Interviewer: What is the target, and where does the binder sit?

Designer: It is a Rhodobacterales protein containing a co-chaperone DjlA N-terminal domain. The site combines its greasy first helix, a second hydrophobic patch and nearby charged residues. All structures and binding effects here come from computation, without experimental measurement.

Interviewer: The target sequence is: MIDALRSLFRPDAAPRSEVSADVAVAALLVDAARADDQYKPEERRAVVALLEHMFGLEHPEAELLCEKGEAAQAAAADIVRFTRVVKFAMEEDERIRLMEALWEIVLIDRDRDPEEDALLRRLAPLLAVSDHDSALGRQRVLARLAAG

The starting 75-residue minibinder is: SARAWKWRVVRRPFRYYEPLLREFLAENARSEEERRELKEVFLEEFLPLIRRLINGVGEDELEEYARFVRRQLGI

Structure prediction before any mutation:
């Protein structure tokens, strides 16, 4: 009886990720920043700033979270372990905001690479974010860049 | 806010498991005493999951989340 109840928490029903939801978000942002095999200081500063904002962290805490995200991203075979945690643990509006943050990271680098666009288009369904909501997030980022 | 995202991380997995727990209790629990016992076991499994999903969660925060779950389950 009790063992049967505990089986509801098996991996095929829910993720048994070794990373927390905030580390998974950090790893995804770092993955986007590394999409063209470069990880520029400007992109890293943007990841830290996004983590400060998204999680209400002071700079040292966000820096530590970014470091954990960097380590998790580097150790992972692919991003599915991170998107599974986010999809399981976070609400739709939070996933849409994450998608927008991913676009912000990619759009910082004006030297655009088709592989960065392809990565972000693949990420949207893995985060259970519609193509429409992803495109709207991208447009919001572009609008902010134009206004600034 | 810093606390708002953590509550969302608690509530979403709870919404995933609640119907599964409800179905399990309907199929397997034979008394109100047994239903309460199984709900306590559920809580014992749920809190470690939340601890994994929230980096560096404090014991006071976990107690707060445990009170939420107990309220939702009537235990």
């Amino acid at each position: 009886m009790i063992d049967a109840l505990r089986s509801l928490f098996r991996p095929d029903a829910a993720p048994r990720s070794e990373v927390s939801a905030d580390v998974a978000v950090a790893a995804l942002l770092v993955d986007a920043a590394r999409a063209d095999d470069q990880y520029k200081p400007e992109e890293r500063r943007a990841v830290v700033a996004l983590l400060e904002h998204m999680f209400g962290l002071e700079h040292p805490e966000a820096e530590l979270l970014c470091e954990k995200g960097e380590a998790a991203q580097a150790a992972a075979a692919d991003i599915v372990r991170f998107t599974r945690v986010v999809k399981f643990a976070m609400e739709e509006d939070e996933r849409i905001r994450l998608m927008e943050a991913l676009w912000e990271i990619v759009l910082i680098d004006r030297d655009r690479d088709p592989e960065e666009d392809a990565l972000l288009r693949r990420l949207a369904p893995l985060l259970a974010v519609s193509d429409h909501d992803s495109a709207l997030g991208r447009q919001r980022v572009l609008a902010r860049l134009a206004a600034g | 806010s810093a606390r708002a995202w953590k509550w969302r991380v608690v509530r979403r997995p709870f919404r995933y498991y609640e119907p599964l727990l409800r179905e399990f209790l309907a199929e397997n629990a034979r008394s109100e005493e047994e239903r309460r016992e199984l709900k306590e076991v559920f809580l014992e499994e749920f809190l470690p999951l939340i601890r994994r999903l929230i980096n560096g969660v404090g014991e006071d925060e976990l107690e707060e989340y445990a009170r939420f779950v107990r309220r939702q389950l009537g235990i």

Mutations are in the binder, and each variant is compared with the template, the best design so far. What does A2Y+I54L do?

Designer: Predicted binding is improved, and both mutations enter the template. In helix 1, A2 only grazes target F55 and G56. Tyrosine lies against F55 and L57, hydrogen-bonds to D22 and forms a backbone hydrogen bond with F55. Loop position 54 brushes target S20 either way, so tyrosine is the likelier contributor.

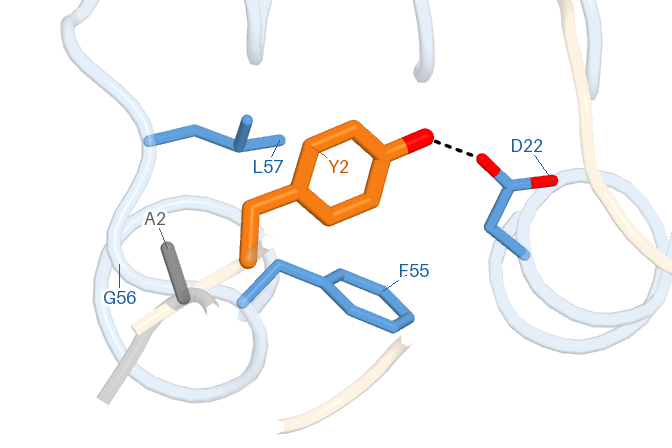
A2Y beside target D22, F55, G56 and L57, with the old side chain gray, the new one orange and target residues blue. Each close-up shows one of several predicted models, with close polar atoms joined by dashes; the text follows the consensus of the predictions, so the two can differ.

Interviewer: How about Y2M+L53E?

Designer: Predicted binding is greatly reduced, with no reliable placement of the binder. Methionine lacks tyrosine's ring and hydroxyl. L53, in helix 2, normally rests against target F88 and A89, where a charge is probably unwelcome.

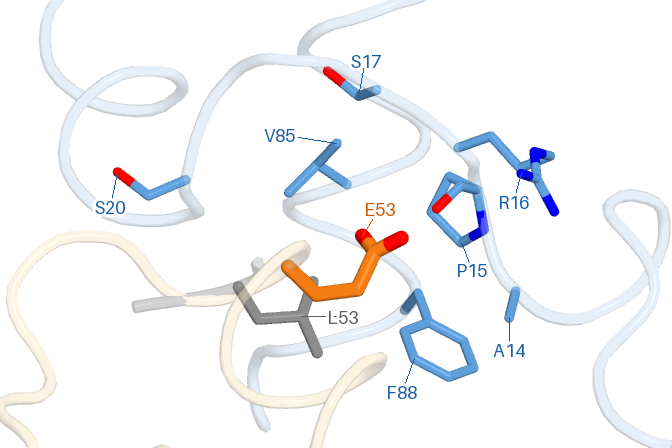
L53E, overlaid on the earlier pose, near target V85 and F88.

Interviewer: And Y2L+L53F?

Designer: The modelled interaction gets much weaker, and the pose is uncertain. Both positions stay hydrophobic, so that alone is insufficient. Phenylalanine may fit leucine's space poorly, though losing Y2 could also matter.

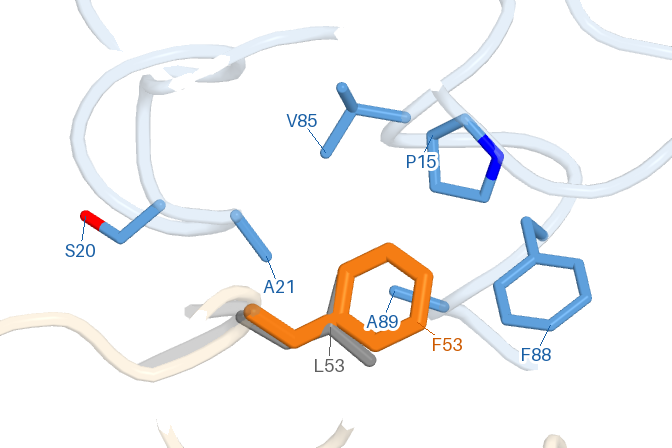
L53F near target A21, F88 and A89.

Interviewer: What about Y16H, in helix 1?

Designer: Predicted binding is reduced. Tyrosine lies against target A13 and F88, while the smaller, more polar histidine finds no lasting partner. New contacts elsewhere, including a salt bridge from binder R8 to target D93, apparently don't compensate.

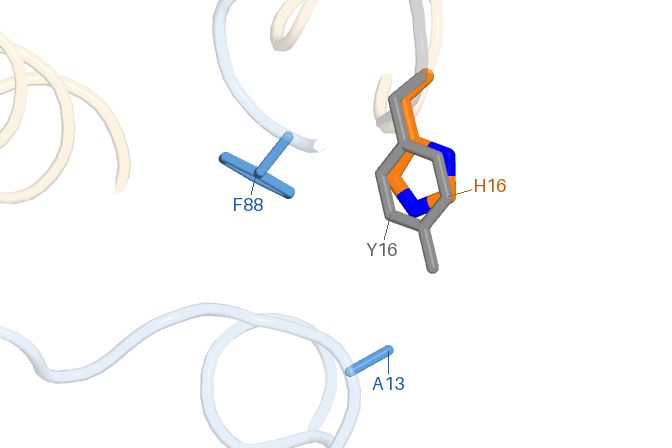
Y16H with target A13 and F88.

Interviewer: What happens with F42H+E45D, in helix 2?

Designer: The modelled interaction becomes far weaker, leaving no trustworthy pose. Both original residues touch target F9, and E45 forms a salt bridge with target R6. Histidine is less greasy and aspartate has less reach, so either could be responsible.

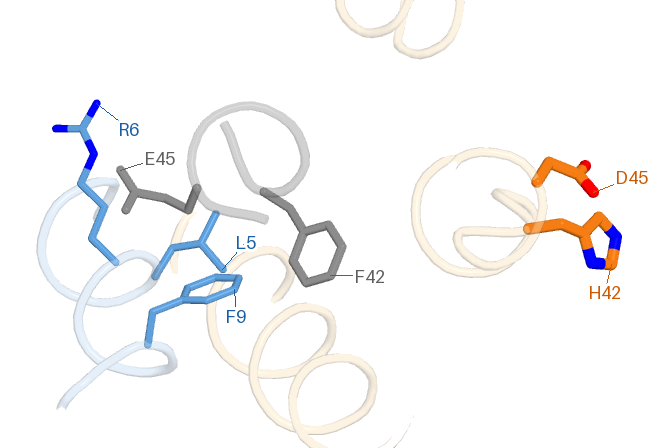
F42H+E45D, overlaid on the earlier pose, with target L5, R6 and F9.

Interviewer: And L20I+L53W?

Designer: Predicted binding is sharply reduced, and the binder's position is unclear. L20, in helix 1, normally meets target L8. Isoleucine branches closer to the backbone and may disturb that fit, while tryptophan may crowd target F88 and A89.

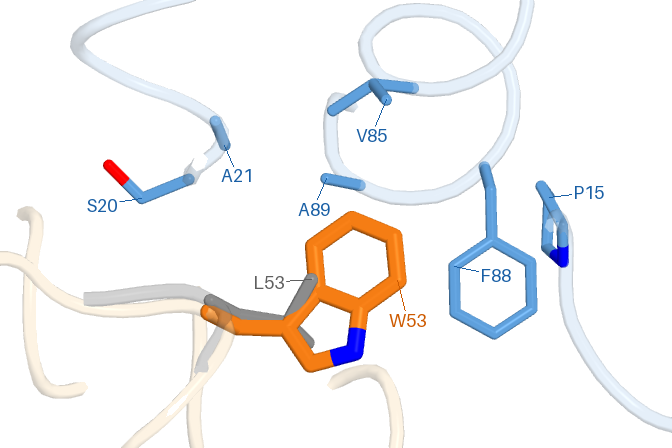
L53W near target A21, F88 and A89.

Interviewer: What does F42I+E44F give?

Designer: A much weaker modelled interaction, without a dependable pose. E44 only skims target R6 in this template, so I suspect the loss of F42's ring against target F9, though the pairing prevents a firm conclusion.

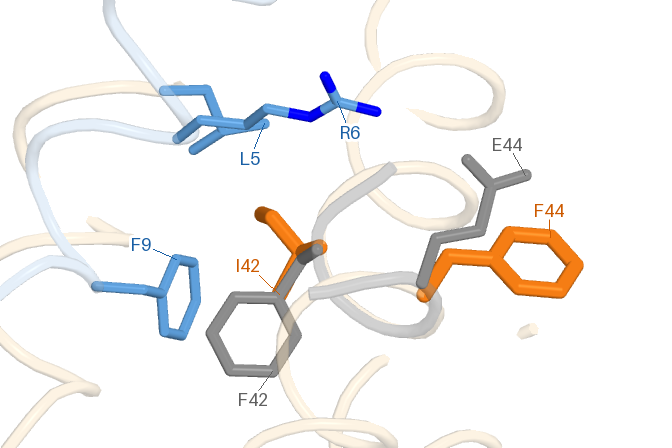
F42I+E44F with target L5, R6 and F9.

Interviewer: How does Y2A+P13Q fare?

Designer: Predicted binding is essentially unchanged, so the template stays. Alanine gives up tyrosine's grip on target D22, F55 and L57. In helix 1, glutamine keeps proline's contact with target F88 and adds a hydrogen bond to that residue's backbone. A gain and a loss may be cancelling.

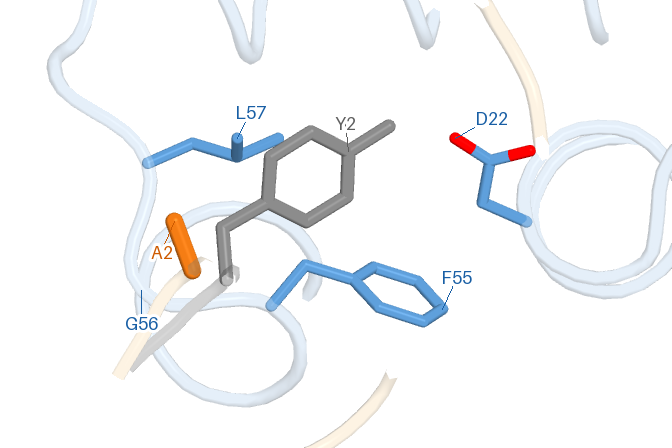
Y2A with target D22, F55, G56 and L57.

Interviewer: And L21F, in helix 1?

Designer: The modelled interaction gets weaker. Leucine lightly touches target L5 and L8. Phenylalanine sits more firmly against L5, but binder L49 loses target F9. The larger ring may disturb neighbouring packing.

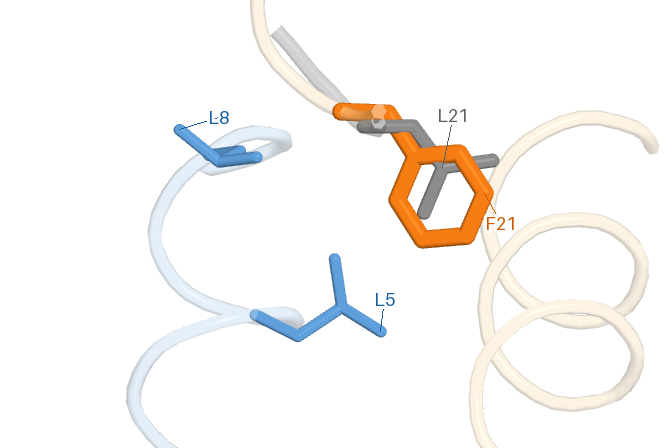
L21F with target L5 and L8.

Interviewer: What about E45N+L54K?

Designer: Predicted binding is heavily reduced, with the placement left in doubt. Short, neutral asparagine cannot reproduce E45's salt bridge to target R6. That seems the likelier cause, since L54 hardly meets the target, but lysine could contribute.

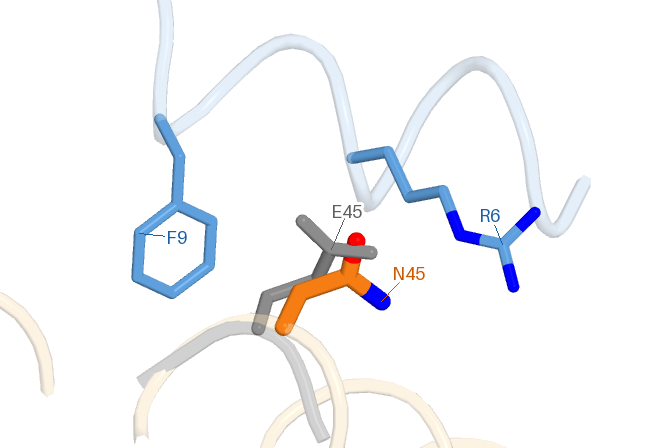
E45N, overlaid on the earlier pose, with target R6 and F9.

Interviewer: And E44Y?

Designer: It leaves predicted binding about the same, and the template stands. Glutamate's marginal contact with target R6 disappears, and tyrosine finds no consistent replacement. Tolerance of a ring here strengthens my suspicion of F42I in the earlier pair.

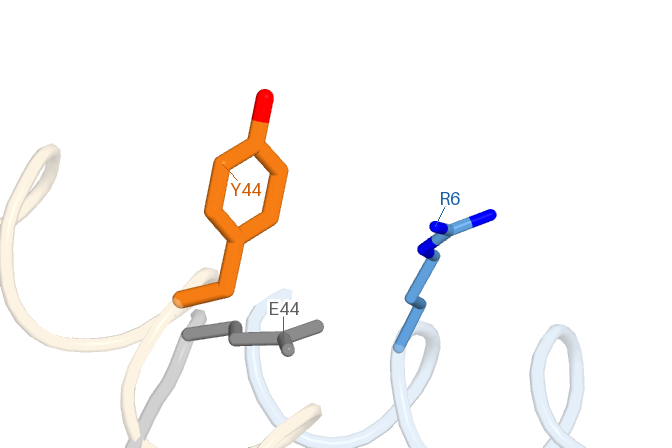
E44Y with target R6.

Interviewer: What comes of Y17K+L53Y?

Designer: The modelled interaction gets far weaker, and no convincing pose emerges. Y17, in helix 1, normally contacts target F9 and F88. Lysine would put a charge among those rings, while position 53 again receives a bulkier residue. Their effects cannot be separated.

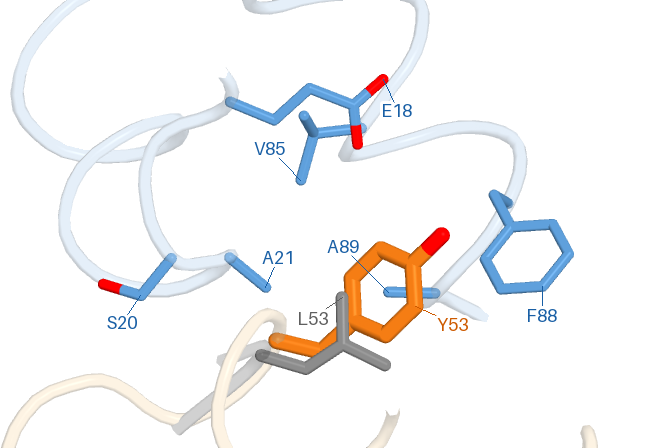
L53Y near target A21, F88 and A89.

Interviewer: And R15Q+L20R, both in helix 1?

Designer: Predicted binding is reduced. Neutral glutamine loses R15's salt bridge to target E91, and arginine at 20 only brushes target L8, which leucine covers. Either loss could explain the result.

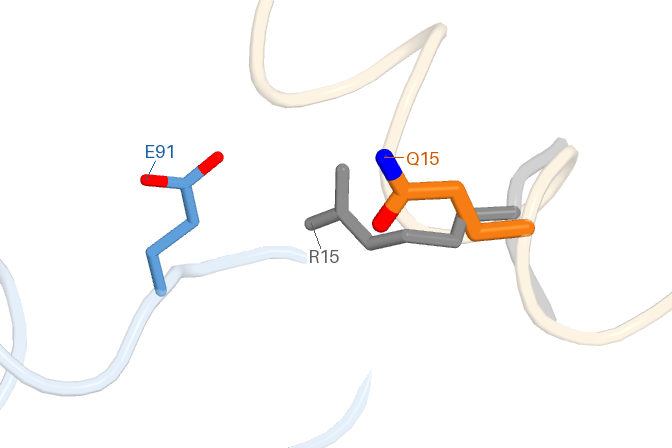
R15Q with target E91.

Interviewer: How about P13N+L38I?

Designer: The modelled interaction is much weaker. Asparagine scarcely reaches target F88 and, being shorter than glutamine, perhaps cannot make its hydrogen bond. In helix 2, isoleucine keeps leucine's contact with target M1 but loses L5. Binder Y17 and L49 also lose target F88 and F9 respectively, suggesting wider loosening.

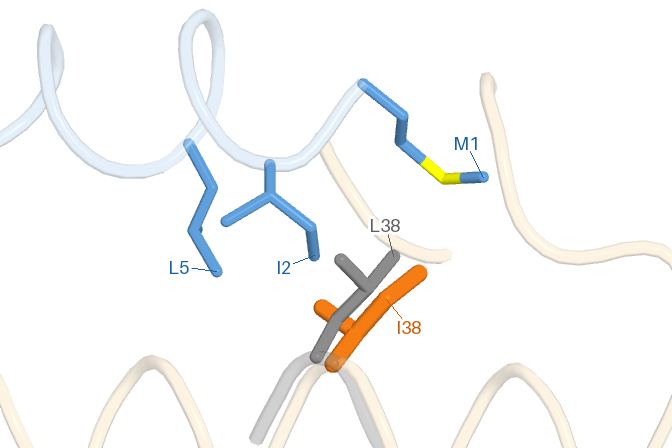
L38I with target M1, I2 and L5.

Interviewer: What does F24L do, in helix 1?

Designer: It reduces predicted binding. Phenylalanine spans target M1, A4 and L5, whereas leucine trades M1 for L8. Despite new contacts elsewhere, the broad ring seems better suited to this end of the target helix.

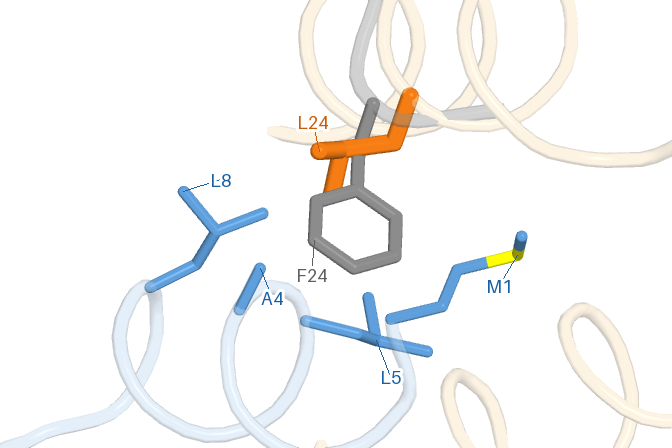
F24L with target M1, A4, L5 and L8.

Interviewer: And F46Y, in helix 2?

Designer: The modelled interaction gets stronger, making this the template. Either ring rests against target F9, and binder E44 now forms a salt bridge with target R6. The added hydroxyl has no evident target partner, so the benefit may be indirect.

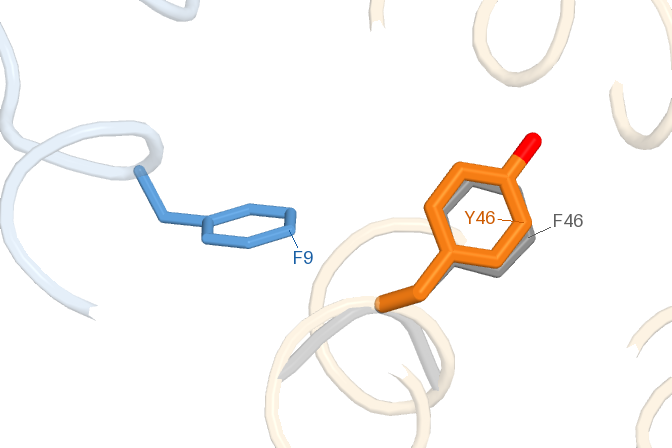
F46Y with target F9.

Interviewer: What about P13Q+Y16H?

Designer: Predicted binding is improved, and both are kept. Glutamine again adds a hydrogen bond to the backbone of target F88, and binder R8 gains target E91 and D93, although binder Y17 loses L8 and L53 loses A89. Y16 has only faint contacts in this template, so histidine may cost little. Since Y16H alone reduces predicted binding in the earlier template, glutamine is the more plausible contributor.

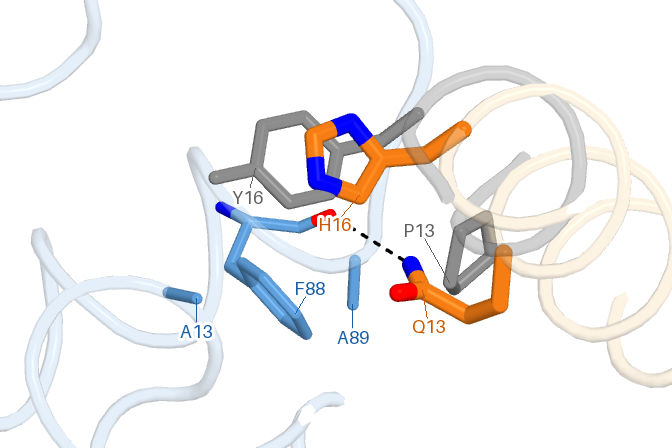
P13Q+Y16H with target A13, F88 and A89.

Interviewer: And Y46F+N55D?

Designer: The modelled interaction gets stronger, and both join the template. Restored F46 still meets target F9. In the loop, aspartate keeps asparagine's contacts with target D22 and V23 but turns the hydrogen bond with K68 into a salt bridge. That charge pairing probably helps, although it isn't isolated.

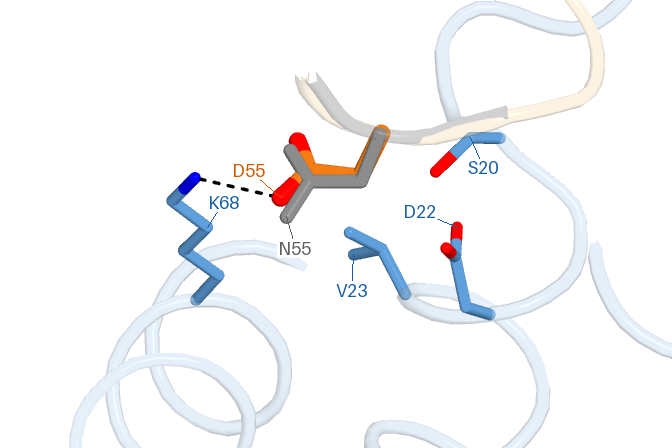
N55D with target S20, D22, V23 and K68.

Interviewer: Which design comes out best overall?

Designer: That last variant, which differs from the start by A2Y+P13Q+Y16H+I54L+N55D. Its predicted binding is greatly improved, and its interface is confidently modelled.

Its sequence is: SYRAWKWRVVRRQFRHYEPLLREFLAENARSEEERRELKEVFLEEFLPLIRRLLDGVGEDELEEYARFVRRQLGI

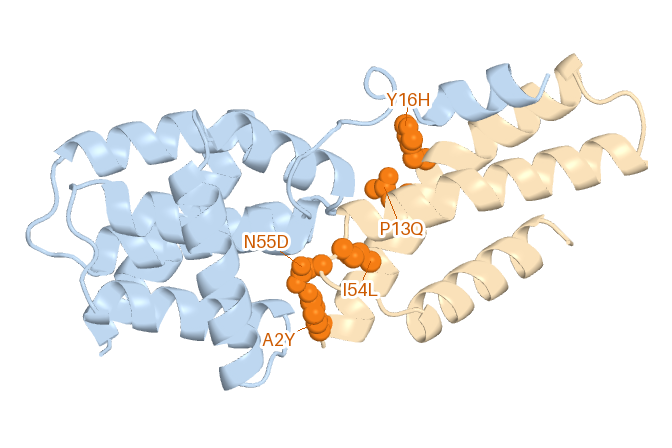
The final complex, with the target pale blue, the binder pale orange and side chains that differ from the start as orange spheres.

Interviewer: So what does this target want from a binder?

Designer: The predictions favor well-fitted hydrophobic side chains along the target's first helix: binder F24 and L38 near L5, and rings at 17, 42 and 46 around F9. At target F88, they favor leucine at 53 and glutamine at 13. Binder Y2 and W5 cover target F55, while R12 hydrogen-bonds to the backbone around F88.

Around that core they favor complementary charges: binder E45 for target R6, D55 for K68, and arginines at 8, 12 and 15 for the acidic E91, D93 and E94. Position 44 is more forgiving.

They argue against enlarging L21, shrinking F24, shortening E45, replacing F42, putting charge at 17 or 20, and placing rings or charge at 53. Apart from L21 and F24, those warnings rest on paired mutations, so the blame for any single one remains an inference.